# Fitting a minibinder to a MarR family regulator

The surface our binder covers is mostly helical, with hydrophobic side chains bordered by charged ones. It belongs to a putative MarR family transcriptional regulator from Erythrobacteraceae, and the binder is a 73-residue miniprotein with three helices.

Target: MREVGVTGAQARLLMILAADEGRQQTHYASVLEVEPITLCRMVDRMVEADLIERSPDPNDRRARLLSRSDKARALEPVLQEKIDQLVDDIQSPFTSDELQILHRLLSRMGEQLVSPSEKITENKEVTAHG

Starting binder: SYLRYKFYGRIFRLIRKIRKAPNLSSEEKKFLLGLVAVLILFYEVNEEVEGGEEANEKLVKIGEKLVDAVIKQ

Predicted starting complex, target first:
């Protein structure tokens, strides 16, 4: 991600835009849980870098809608490839069966820490008090 | 999807924090990265089952607390 000139915060905004494009800038500030002025400054930089485009909201003339530029859309496969590569790096040394076994063993360990009321809902009939 | 991007955004941040932590030995970094790998494994498996999202949210919170506790030392 840094190799393509975006910060971690910018990549998160681009990921959110990829999932739900064309919302007001205030919407994205809320989703990212940042102050509106902080997001505004980041978006200004991303507009200057040709990553984000602002357009007028036809239903609210004081608001701007955010969308990705073509340059930013071209980065979406790079972002997805980074995720896929991370998953593959972790999993590729192992077979599907080994990963399945590992998951089941960890889940069995975790069951020792689950509250008694949650065990009852799994319908083992007689109580599963720990 | 939106939840997947949110999760992996946190994961990449955790990996960066662990890699750059000045007070952690290489063994401590390896251990914490192993915990992150377990979070990823469970996230990927749980995305395909009902109720997996709630489990994933709990697991991420637990992992973050463990990382914070080790880095604080």
């Amino acid at each position: 991600m840094r190799e393509v000139g975006v910060t971690g915060a910018q990549a998160r905004l681009l990921m959110i835009l990829a999932a739900d494009e064309g919302r007001q800038q205030t919407h994205y500030a809320s989703v990212l849980e940042v102050e509106p002025i902080t997001l505004c400054r980041m978006v200004d930089r991303m507009v200057e870098a040709d990553l984000i485009e602002r357009s007028p909201d036809p239903n609210d003339r004081r608001a701007r809608l955010l969308s990705r530029s073509d340059k930013a859309r071209a980065l979406e496969p790079v972002l997805q490839e980074k995720i896929d590569q991370l998953v593959d790096d972790i999993q590729s040394p192992f077979t599907s069966d080994e990963l399945q076994i590992l998951h089941r063993l960890l889940s069995r360990m975790g069951e020792q820490l689950v509250s008694p009321s949650e065990k009852i809902t799994e319908n083992k009939e007689v109580t599963a008090h720990g | 999807s939106y939840l997947r991007y949110k999760f992996y955004g946190r994961i990449f941040r955790l990996i960066r924090k662990i890699r750059k932590a000045p007070n952690l030995s290489s063994e401590e970094k390896k251990f914490l990265l192993g915990l992150v790998a377990v979070l990823i494994l469970f996230y990927e498996v749980n995305e395909e089952v009902e109720g997996g999202e709630e489990a994933n949210e709990k697991l991420v919170k637990i992992g973050e607390k463990l990382v914070d506790a080790v880095i604080k030392q």

Initially, binder helix 1 lies across target M15, I83 and L86, while helix 2 reaches target I90, L102 and L106. Every structure and binding verdict here comes from computation, not experiment. All swaps are in the binder, and each design builds on, and is compared with, the best design so far.

## Helix 1 and its neighbors

Problem: Does G9A raise predicted binding?

Solution: It does. Binder G9 has no steady contact, whereas alanine touches target M15 and I16, and binder R4 gains a salt bridge to target D84. The methyl group probably fills a small gap and steadies the helix. G9A is kept.

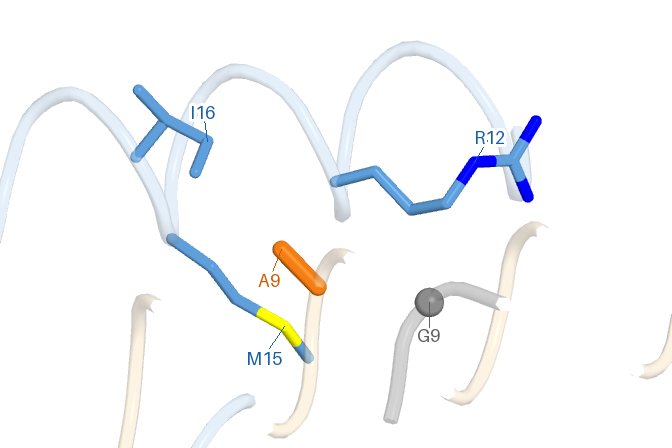
G9A near target R12, M15 and I16, with the old side chain gray, the new one orange and target residues blue. Each close-up shows one of several predicted models, with close polar atoms joined by dashes; the description keeps to bonds found in a majority of the models.

Problem: Could A9L with E44A boost affinity?

Solution: No, predicted binding stays about level. Leucine adds target R12 to alanine's contacts, and position 44 still touches target V87. But the binder shifts, and its F12 loses target K82 and I83, so gains and losses may cancel. Neither swap is kept.

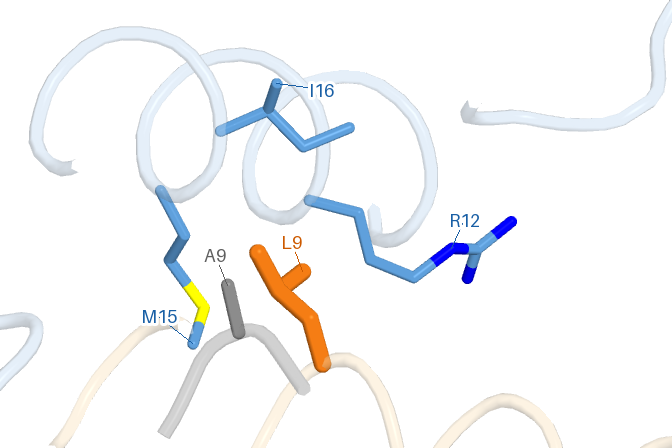
A9L beside target R12, M15 and I16.

Problem: Can I order Y5M, Y8F and V45A together without losing binding?

Solution: Yes, binding is expected to hold steady. Methionine stays against target M15 and I83 but lacks tyrosine's hydrogen bonds to target E76. Binder F8 keeps the same partners, and A45 adds target L106. With no net gain, the trio is dropped.

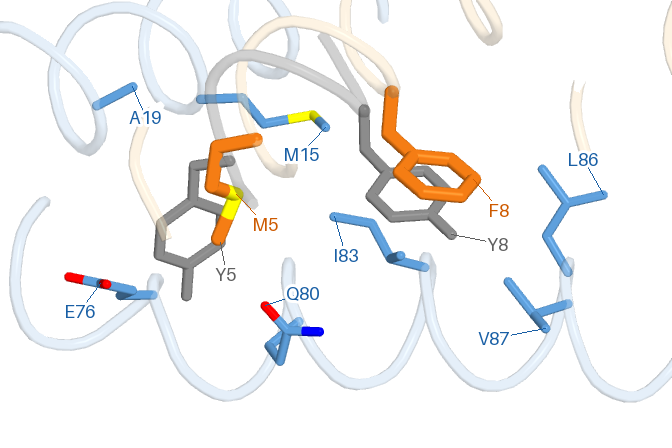
Y5M and Y8F among target M15, E76, I83, L86 and V87.

Problem: I wonder, do F12L and R13K make a weaker binder?

Solution: Yes, the prediction is weaker. Leucine keeps target R12 and M15 but misses K82, I83 and L86, which the larger ring reaches. Lysine loses arginine's salt bridge to target E33. Either loss could be responsible.

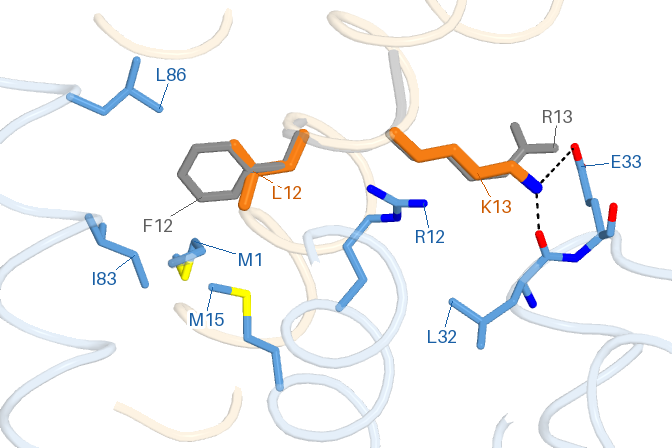
F12L and R13K near target R12, M15, E33, I83 and L86.

Problem: Which better describes R13F alone, stronger or weaker?

Solution: Weaker, by prediction. Arginine hydrogen-bonds to the backbone of target L32 and E33 and pairs with E33's charge, while phenylalanine only leans on target R12. An oily ring seems a poor match for this polar edge.

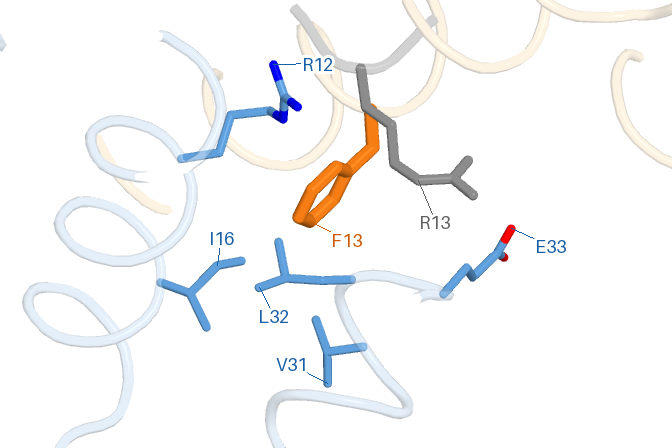
R13F with target R12, L32 and E33.

Problem: Does A9F raise predicted binding?

Solution: No, it lowers it sharply. The ring touches target A11 and M15 but loses I16. The binder shifts, breaking the salt bridge from its R4 to target D84. This site may accommodate flexible leucine but not a rigid ring.

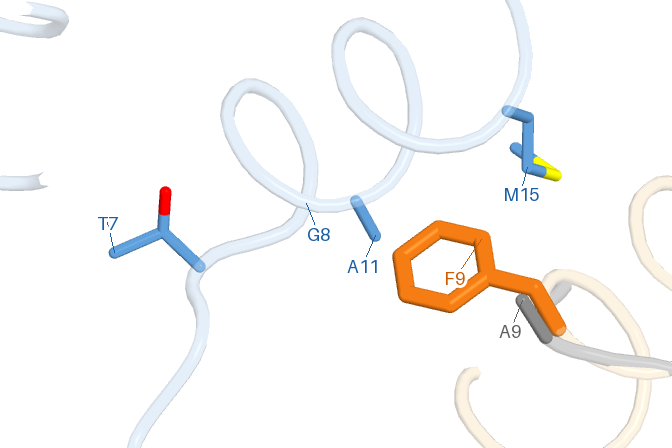
A9F near target A11 and M15, with the old binder laid onto the new pose.

## Across the three helices

Problem: Could R13H, I15R and L59M boost affinity?

Solution: Yes, the model predicts stronger binding. Histidine gives up arginine's bonds to target L32 and E33 and rests on R12, so that salt bridge is not indispensable. Binder R15 touches target L86, as isoleucine did, and M59 gives its position a new contact, target L113. The pose shifts, bringing binder F42 onto target M109 and E54 onto target V114. No single swap can claim the credit, and all three are kept.

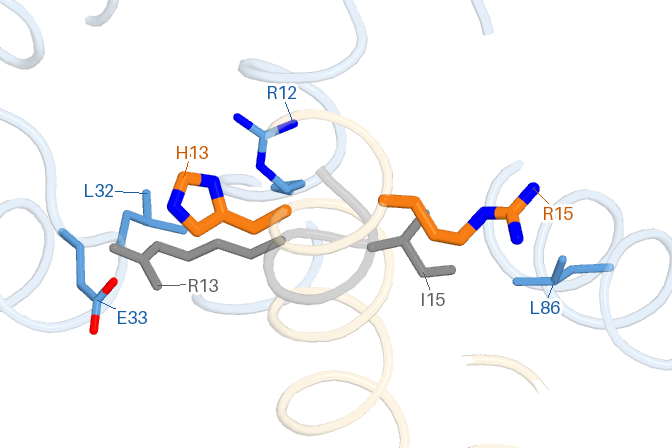
R13H and I15R near target R12, L32, E33 and L86.

Problem: Can I order R15T, A37E and G51N without losing binding?

Solution: No, predicted binding drops steeply. The short threonine loses target L86, and glutamate puts a charge against hydrophobic target I90, where alanine sat. Binder N51 makes firmer contact with target V114. The first two swaps are plausible culprits, but neither is isolated.

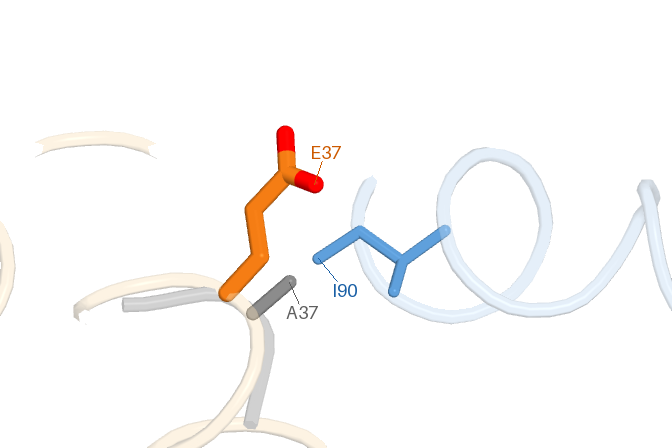
A37E against target I90.

Problem: Would V45A on its own make a weaker binder?

Solution: Not weaker; it is predicted to be stronger. Alanine retains target H103 and L106, and a backbone hydrogen bond to target S107 replaces valine's packing there. A smaller, helix-friendly residue may let helix 2 settle closer. Its earlier neutral showing came with other swaps and a different parent design. V45A is kept.

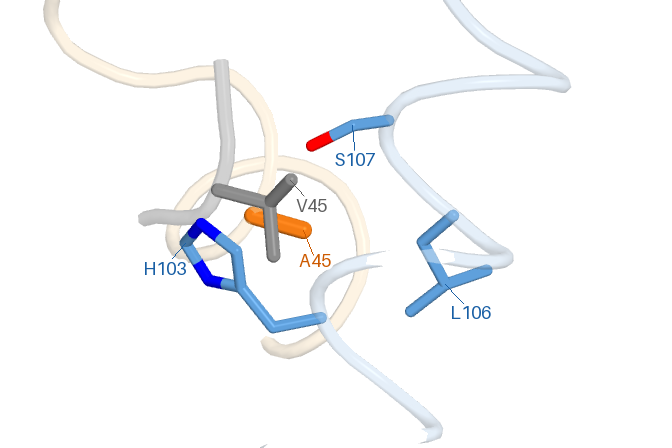
V45A beside target H103, L106 and S107.

Problem: Is the Y8F and E50P variant stronger or weaker?

Solution: Neither; modelled binding is about equal. Both rings at position 8 cover target I83, L86 and V87, suggesting the hydroxyl matters little. Neither residue at loop position 50 makes steady contact. The best design so far stands.

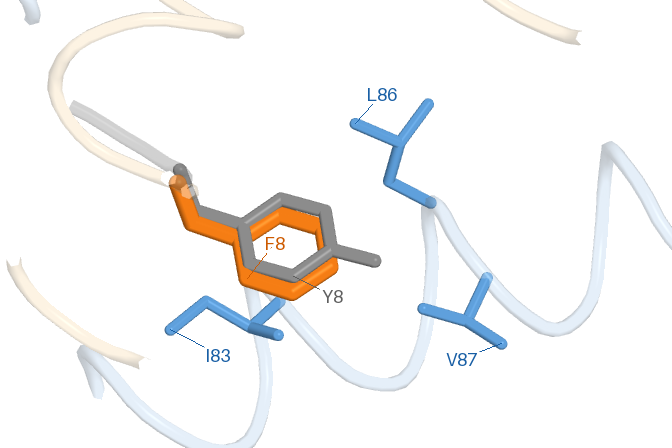
Y8F against target I83, L86 and V87.

Problem: Do H13E, N46F and E54H raise predicted binding?

Solution: They don't; it falls a long way. Binder E13 forms a salt bridge with target R12, which histidine only grazes. But F46 loses asparagine's hydrogen bond to the target L106 backbone, and H54 loses glutamate's packing on target V114 and bonds to S115. Those losses may outweigh the new charge pair.

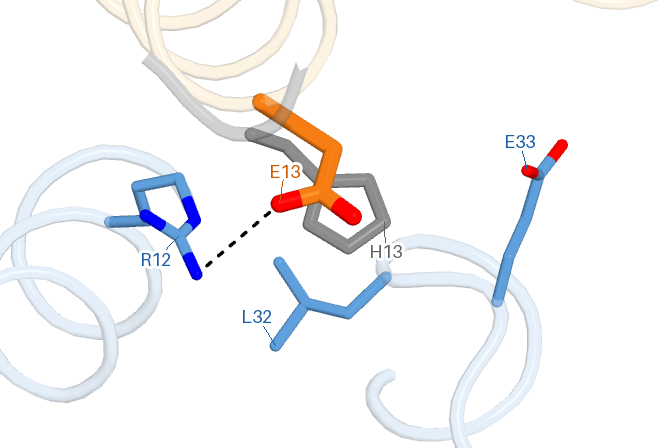
H13E near target R12, L32 and E33.

Problem: Could R4L, A37R and K58N boost affinity?

Solution: No, the prediction is much worse, and the complex is too uncertain to read new contacts from. Beforehand, binder R4 only brushes the target, A37 sits on target I90, and K58 packs on target L113 and hydrogen-bonds to its backbone. Crowding at 37 or shortening 58 might be to blame.

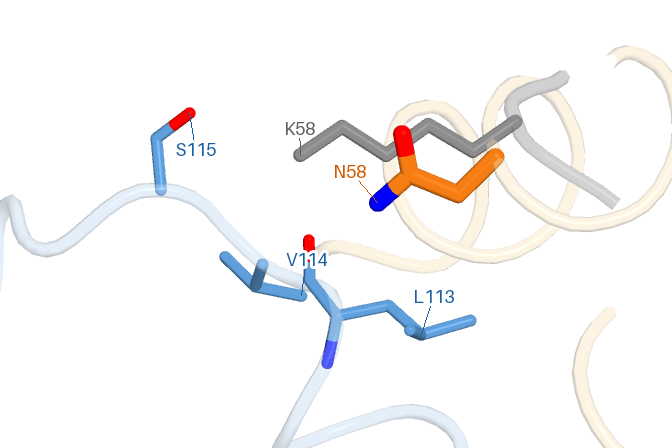
K58N near target L113, V114 and S115, with the variant laid onto the earlier design's pose.

Problem: Can I order H13W with F42L without losing binding?

Solution: No, expect a large drop. Tryptophan rests on target R12. Binder F42 spans target M109, G110 and L113, but leucine reaches only L106, and binder A45 and N46 lose their hydrogen bonds to the target. The ring at 42 may seat helix 2, though tryptophan could share the blame.

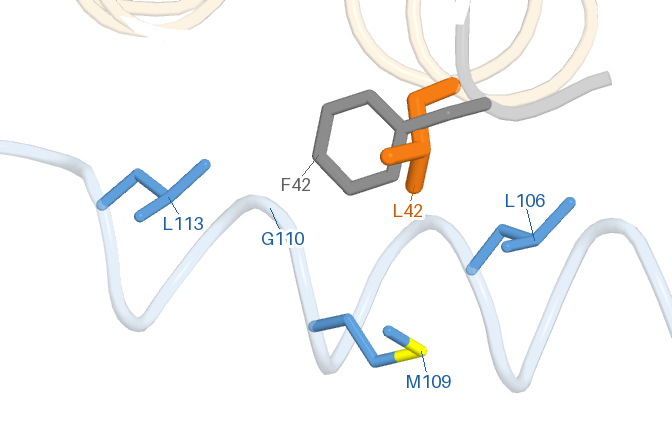
F42L among target L106, M109, G110 and L113.

## Around target M15, L106 and E33

Problem: Might A9D make a weaker binder?

Solution: Yes, far weaker in the model. Aspartate leaves target M15 and I16 for G8 and a salt bridge with R12, while binder Y5 loses target A18 and E76. The charge pair apparently cannot replace a snug hydrophobic fit.

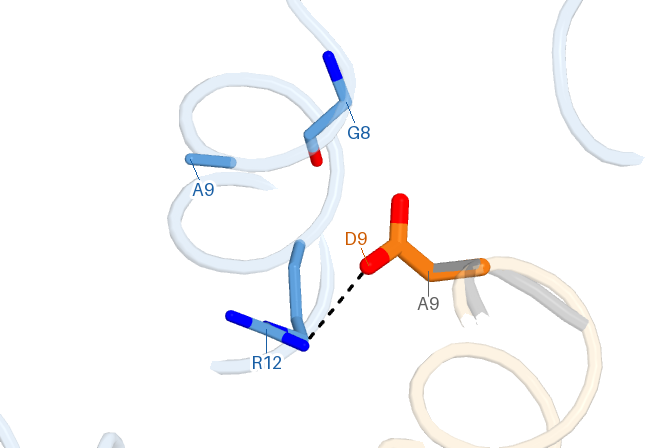
A9D near target G8 and R12, with the old binder laid onto the new pose.

Problem: Is the Y2A and V38F variant stronger or weaker?

Solution: Stronger, by prediction. Alanine still touches target A19, as tyrosine did. Binder V38 has no steady contact at this stage, but phenylalanine reaches target L106. That added hydrophobic packing is a plausible cause, though the swaps are not separated. Both are kept.

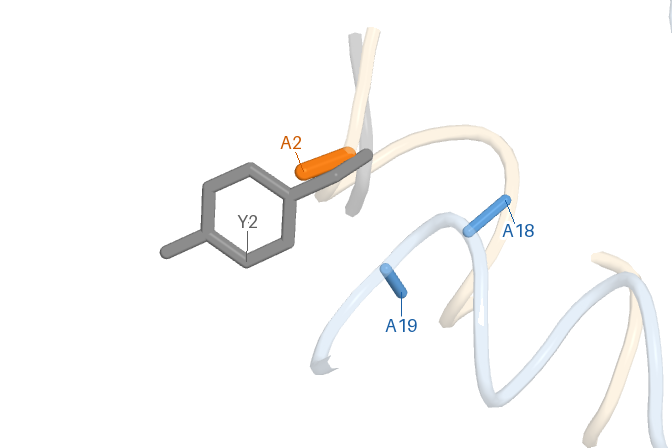
Y2A beside target A18 and A19.

Problem: Does H13Q raise predicted binding?

Solution: It doesn't; the prediction is about flat. Histidine, which now hydrogen-bonds to target E33, gives way to a glutamine bonded to the target L32 backbone. One polar contact seems to stand in for another, and histidine stays.

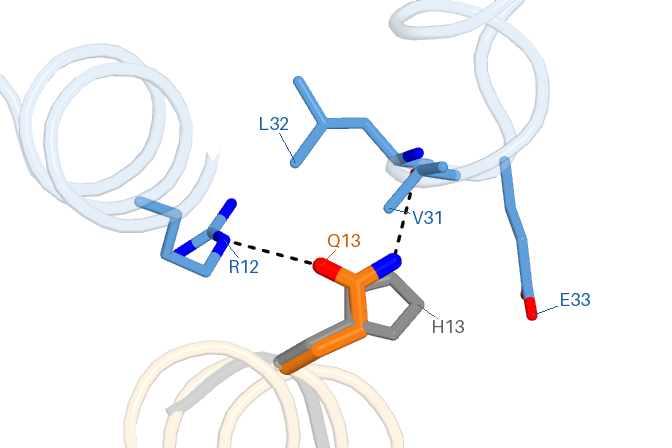
H13Q near target R12, L32 and E33.

## What this surface wants

The best design overall carries Y2A, G9A, R13H, I15R, V38F, V45A and L59M. It is predicted to bind far better than the start, with a confidently modelled interface.

Final binder: SALRYKFYARIFHLRRKIRKAPNLSSEEKKFLLGLVAFLILFYEANEEVEGGEEANEKMVKIGEKLVDAVIKQ

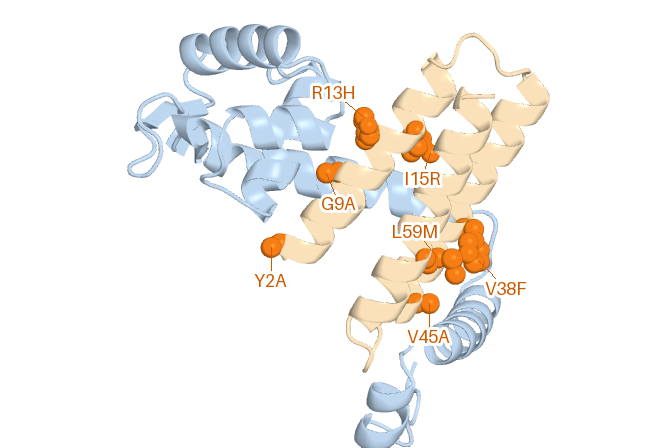
The final complex, with the target pale blue, the binder pale orange and side chains that differ from the start as orange spheres.

On binder helix 1, the predictions favor alanine at 9 against target M15 and I16, and aromatic rings at 8 and 12 over target I83 and L86. Position 13 suits a polar residue, such as histidine or glutamine, near target E33.

On helix 2, they favor alanine at 45 and, judging from combined swaps, alanine at 37 against target I90 and phenylalanines at 38 and 42 around target L106 and M109. The preferred designs also have binder M59 on target L113, and N46, E54 and K58 hydrogen-bonded to the target backbone.

The predictions argue against phenylalanine or aspartate at binder position 9 and phenylalanine at 13. Less certainly, they discourage long charged residues at 37, shrinking the rings at 12 or 42, and giving up hydrophobic packing or backbone hydrogen bonds for a salt bridge to target R12.